User: One lysine on this target meets a nanobody through a hydrogen bond, a salt bridge and side-chain packing all at once. The target is bS20, a small ribosomal subunit protein from Thermotogota.

Target sequence: MAKSKSTIKRAEQALRKRRVNRSYKTRMKKAIKKVILAAKSGESDEELSEMVREAQALIDKAASKGVIHKNQAARRKSRLVKAVKVINSEA

Starting nanobody: QVQLVESGGGLVQPGGSLRLSCAASRSISSFLMVGWYRQAPGKERESVASHIIGSPIDYADSVKGRFTISRDNAKNTVYLQMNSLKPEDTAVYYCTTISDSTLEISWGQGTQVTVSS

Predicted complex (target, then binder):
Amino acid sequence: MAKSKSTIKRAEQALRKRRVNRSYKTRMKKAIKKVILAAKSGESDEELSEMVREAQALIDKAASKGVIHKNQAARRKSRLVKAVKVINSEA
Amino acid sequence: QVQLVESGGGLVQPGGSLRLSCAASRSISSFLMVGWYRQAPGKERESVASHIIGSPIDYADSVKGRFTISRDNAKNTVYLQMNSLKPEDTAVYYCTTISDSTLEISWGQGTQVTVSS
């Protein structure tokens, strides 16, 4: 327990950053799952497009926060659209 | 890349049964969605059975009560049990998956099912 105040402060800041980053990752994953479930249930094209746009915005947010790499963000956004087509329009 | 290998297709008489298997090269506990699709000659590919984690299993109306999708996480395998087969079930059957973390969509090469006398 003989750590300096600056060392303790850095450890606390690192923990807060990890929690914030996990929150962005969790929000992204929830939005993606919501899109996939909506595509399966046959939601209107307008509602589904709005949900896709929201999920893609969260993918981009996760990349801007460094939670995922930019290359992964591009791949996931493209794959999300393809996955909806597979589920909604039989391929 | 996830590789999917289907097996269990073949020739069967009307009223017969087949069990299709789809072996995955990675853990299937990481799949957001697993499904079976089929394509008969001259027709569009259609969904037969699909399961999105956390939701009810969905079946095409034409196969409800006759077909059952299941999975065995220990064997990394998805199954389609097909009972009371009809000539109209004749098609190439494809396994498909959507990965949870990457949203990678994978398709198998297909397995032929033929139902005839």

Numbering is sequential along each chain. What does the site look like?

Model: All structures and binding effects here are computed, not measured. That lysine is the target's K40, on a mostly helical surface mixing hydrophobic and basic side chains. Mutations are always in the nanobody, and the residues they contact are the target's.

User: The first round is M33Y, in CDR1, where methionine only grazes the target's I87. Does it reduce affinity?

Model: No, predicted affinity increases, making this the current lead. Tyrosine packs against I87, probably because its broad ring fills space that methionine leaves open. The nanobody's L32 also gains contact with K33, and its D100 a salt bridge to K29.

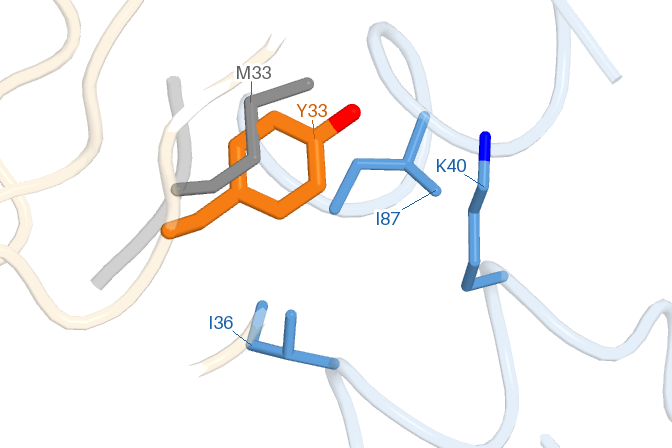
M33Y near the target's I36, K40 and I87, with the old side chain gray, the new one orange and target residues blue. In every panel, a dashed line is a polar contact in that particular model; a bond that most other predictions lack is treated as absent in the text.

User: P56S replaces a CDR2 proline with no stable target contact. Does the variant hold on more tightly?

Model: Seemingly not; its modelled grip stays similar, so the lead stands. Serine makes no stable contact either. The nanobody's Y37 gains a hydrogen bond to V86's backbone, while D100 loses its salt bridge.

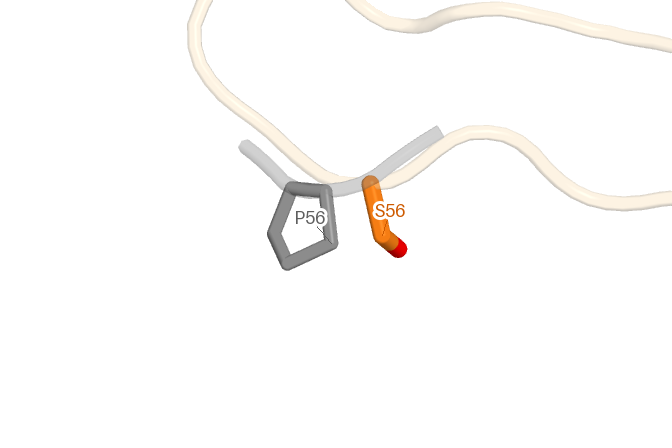
P56S, with no target residue close enough to draw.

User: Y33R replaces the ring resting on I87. Keep, cut or indifferent?

Model: Cut; predicted binding worsens sharply, and no reliable pose emerges. A positive charge likely suits neither hydrophobic I87 nor the nearby K40.

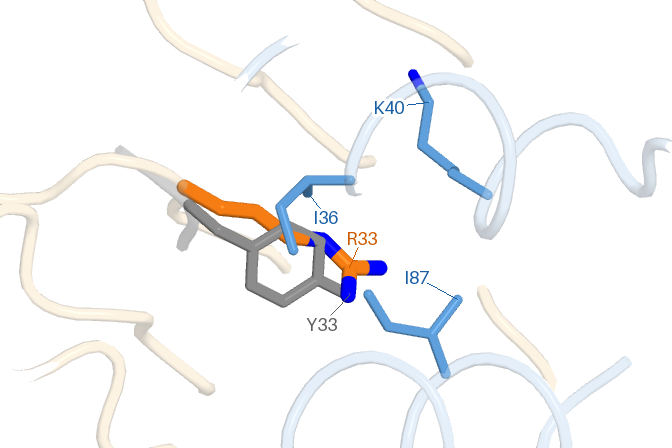
Y33R near the target's I36, K40 and I87.

User: In L32Q+Y33F, the leucine contacts K33 and I36, and the tyrosine I87. Is stronger binding predicted?

Model: No, it appears far weaker, with no trustworthy pose. Glutamine may spoil hydrophobic packing, or tyrosine's hydroxyl may matter; the pair cannot separate these.

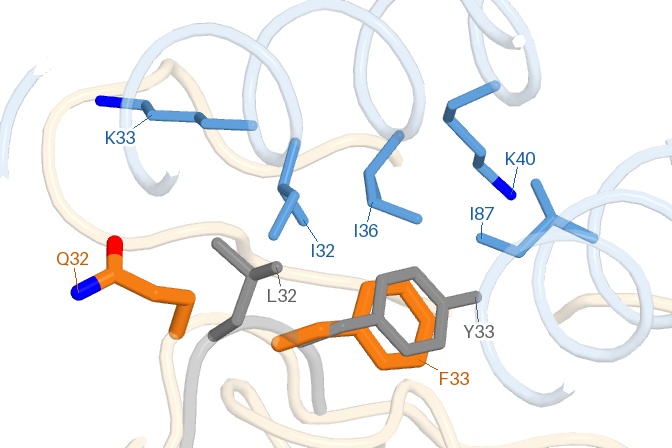
L32Q+Y33F laid onto the lead's pose, near the target's I32, K33, I36 and I87.

User: S101G+L103F is in CDR3. The serine's backbone hydrogen-bonds to R76, and the leucine nestles among I32, R76, R79 and L80. Would this be preferred over the current lead?

Model: No, the lead is predicted to bind far better, and the variant cannot be placed confidently. Phenylalanine may crowd that pocket, or glycine may loosen the loop.

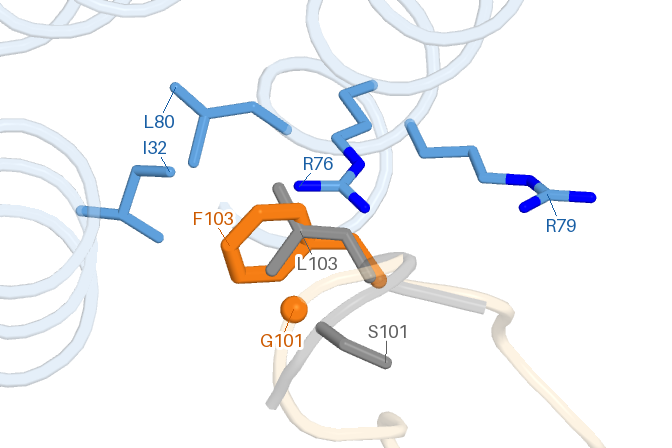
S101G+L103F near the target's I32, R76, R79 and L80.

User: Y33R+I52L changes the tyrosine on I87 and a CDR2 isoleucine touching K33, I36, L37 and K40. Is binding enhanced?

Model: No, it is greatly diminished in the prediction, with no dependable pose. Y33R does that alone, so this says little about leucine.

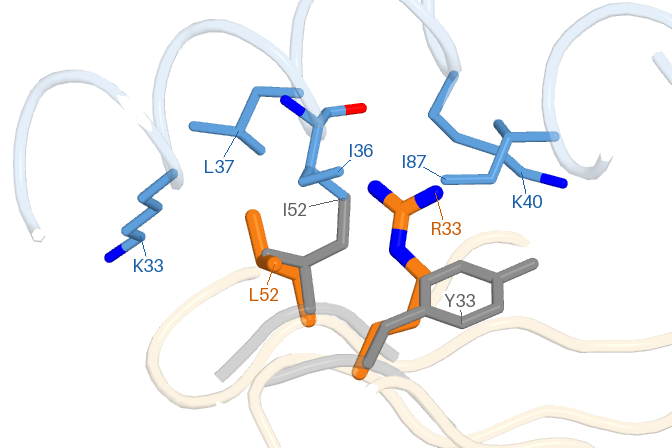
Y33R+I52L laid onto the lead's pose, near the target's I36, L37, K40 and I87.

User: In D58Y+E104A, the aspartate packs against K40 and forms a salt bridge with it, while the glutamate just brushes R79. Does affinity fall?

Model: Yes, computed affinity decreases. Tyrosine still lies against K40 but cannot pair with its charge, and alanine hardly reaches R79. D100's salt bridge also goes, though Y37's hydrogen bond returns. Removing two acids facing a basic target plausibly explains the loss.

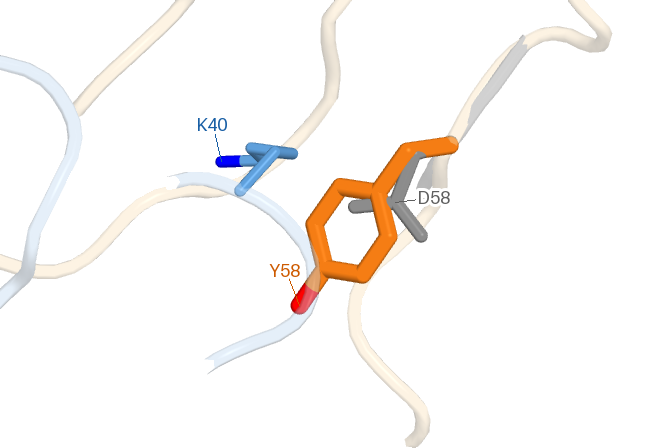
D58Y beside the target's K40.

User: S55Y replaces a CDR2 serine that skims K33 and L37. Does it grip more tightly?

Model: Seemingly not; its predicted grip loosens. Tyrosine packs against both residues, so the contacts don't explain the decline. Bulk may strain this turn.

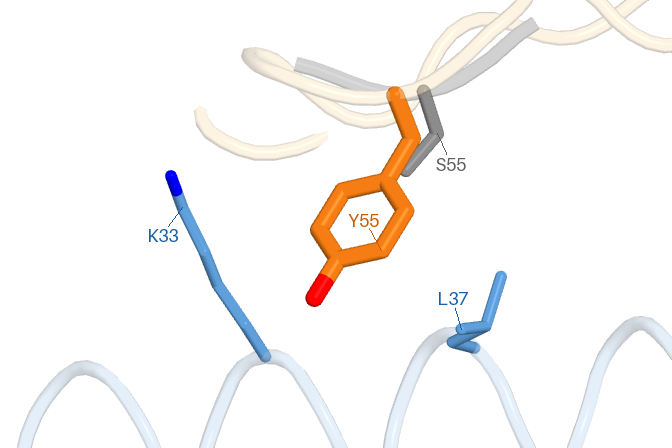
S55Y near the target's K33 and L37.

User: S55I+T102R changes that serine and a threonine whose backbone hydrogen-bonds to R79. What is your call?

Model: Cut; modelled binding worsens. Isoleucine contacts K33 and L37, and arginine keeps the backbone bond. Bulk at position 55 may again cost something, as may a positive charge near the target's arginines.

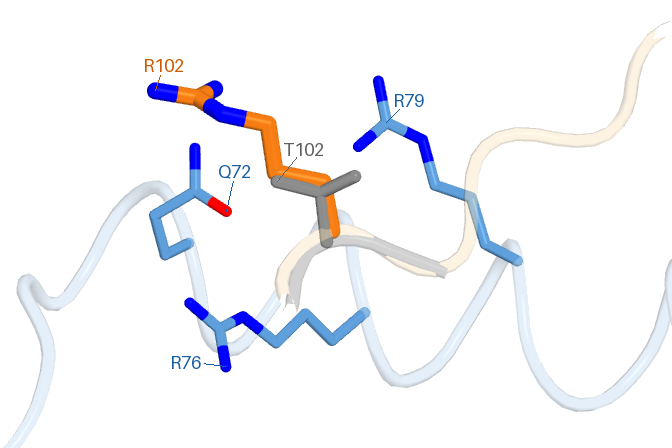
T102R near the target's Q72, R76 and R79.

User: Y33I+S50F replaces the tyrosine on I87 and a serine hydrogen-bonded to K40. Is it predicted to bind more strongly?

Model: No, it appears much weaker, and the pose is uncertain. Phenylalanine cannot make serine's hydrogen bond and isoleucine is shorter than tyrosine, so either could be responsible.

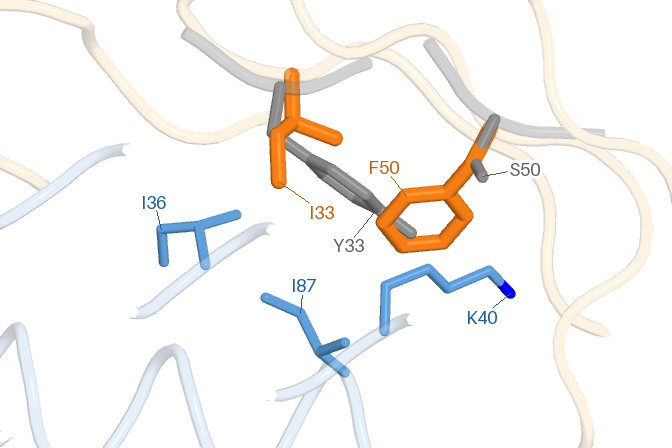
Y33I+S50F near the target's I36, K40 and I87.

User: In I52F+E104T, the isoleucine sits against K33, I36, L37 and K40, and the glutamate lightly touches R79. Would you prefer it to the lead?

Model: No, the lead's predicted binding is far better, and no convincing pose emerges. The ring may be too large for this patch, though losing the acid could contribute.

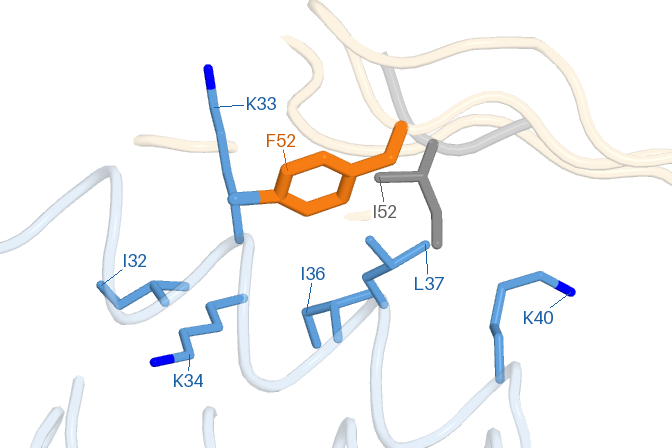
I52F near the target's K33, I36, L37 and K40.

User: I53S+D100E changes an isoleucine whose backbone hydrogen-bonds to K33 and the aspartate paired with K29. Is binding enhanced?

Model: Yes, predicted binding is enhanced, and this becomes the current lead, retaining M33Y. Serine keeps the backbone bond, glutamate has no stable partner, and Y37 regains its bond to V86. These contacts don't explain the gain, and neither mutation can take sole credit.

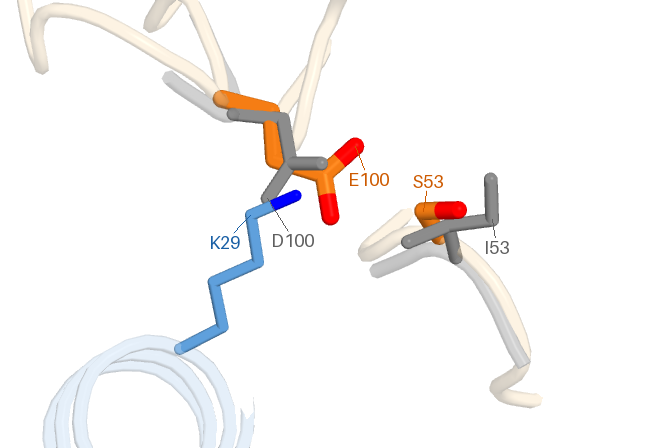
I53S+D100E, with the target's K29.

User: S53Y+L103I changes that new serine, backbone-bonded to K33, and the leucine among I32, R76, R79 and L80. Does it reduce affinity?

Model: Yes, modelled affinity decreases. Both positions keep their partners and the nanobody's E104 gains contact with R79, but Y37 loses its hydrogen bond and I98 leaves A83. Isoleucine's different branching may shift CDR3, or tyrosine may burden CDR2.

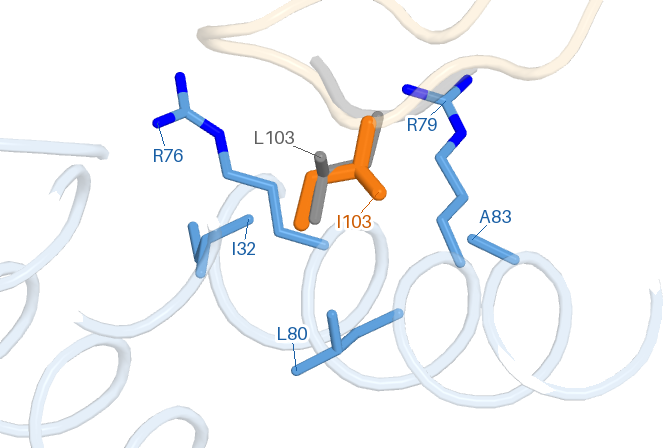
L103I near the target's I32, R76, R79, L80 and A83.

User: In I98V+S101G, the isoleucine rests on A83 and I87, and the serine's backbone bonds to R76. Does it hold more tightly?

Model: Seemingly not; its computed grip stays similar, and the lead is unchanged. Valine keeps only A83, and the nanobody's I105 loses V86. Glycine preserves the backbone bond, which suggests L103F was the larger problem in its earlier pairing.

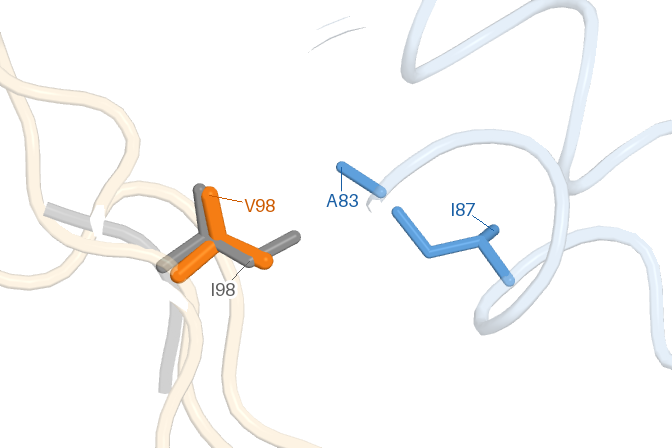
I98V near the target's A83 and I87.

User: I52Q+G54R replaces the isoleucine now on I36, L37 and K40, and a glycine grazing K33. Keep, cut or indifferent?

Model: Cut; predicted binding worsens greatly. Glutamine keeps those contacts and hydrogen-bonds to the backbones of K33 and L37, while arginine finds no stable partner. The nanobody's P56 gains a backbone bond to K40, but its S47 and S53 lose their bonds to K40 and K33. Burying a polar group or replacing a flexible glycine may outweigh the new bonds.

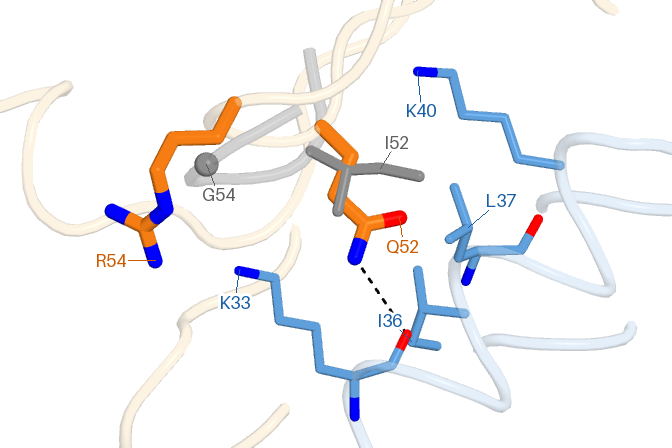
I52Q+G54R near the target's K33, I36, L37 and K40.

User: I98W replaces the isoleucine on A83 and I87. Is stronger binding predicted?

Model: No, it appears far weaker. Tryptophan contacts I32, I36 and A83, but the hydrogen bonds from the nanobody's S47, S53 and S101 disappear. Since smaller valine seems tolerated, the large ring probably pushes the interface out of place.

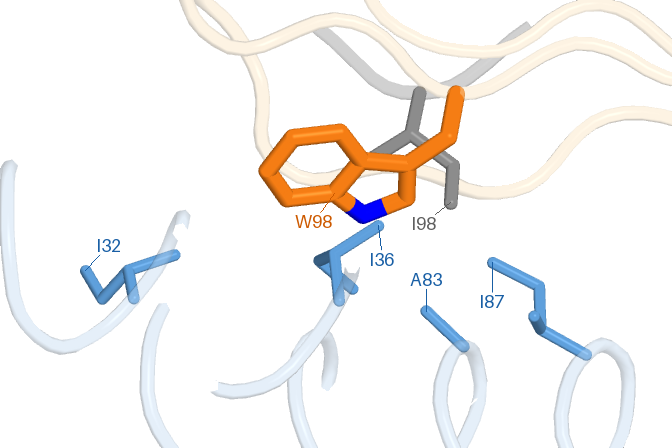
I98W near the target's I32, I36, A83 and I87.

User: Which design comes out best?

Model: M33Y+I53S+D100E, predicted to bind far better than the start, with moderate confidence in its interface.

Final nanobody: QVQLVESGGGLVQPGGSLRLSCAASRSISSFLYVGWYRQAPGKERESVASHISGSPIDYADSVKGRFTISRDNAKNTVYLQMNSLKPEDTAVYYCTTISESTLEISWGQGTQVTVSS

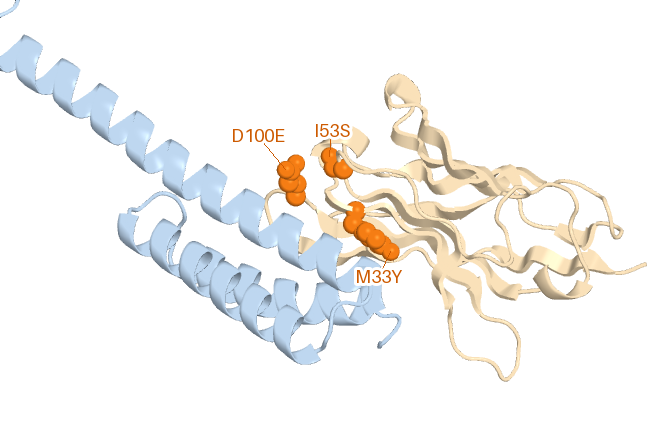
The final complex, with the target pale blue, the nanobody pale orange and side chains that differ from the start as orange spheres.

User: What does this target want from a binder?

Model: The predictions favor closely fitted hydrophobic side chains: the nanobody's L32 on the target's I36, Y33 on I87, I52 on I36 and L37, I98 or valine on A83, and L103 between I32 and L80. Its I105 and W107 cover V86.

The target's K40 is served by small hydrogen-bonding serines at binder positions 47 and 50 and an acid at 58. Positions 53, 101 and 102 bond through their backbones, and the best design has small polar residues there.

The predictions disfavor arginine at binder position 33, tyrosine at 55 and tryptophan at 98. Paired mutations also caution, less firmly, against replacing I52 or L103, removing acids, or adding positive charge. Extra contacts alone do not ensure better predicted binding.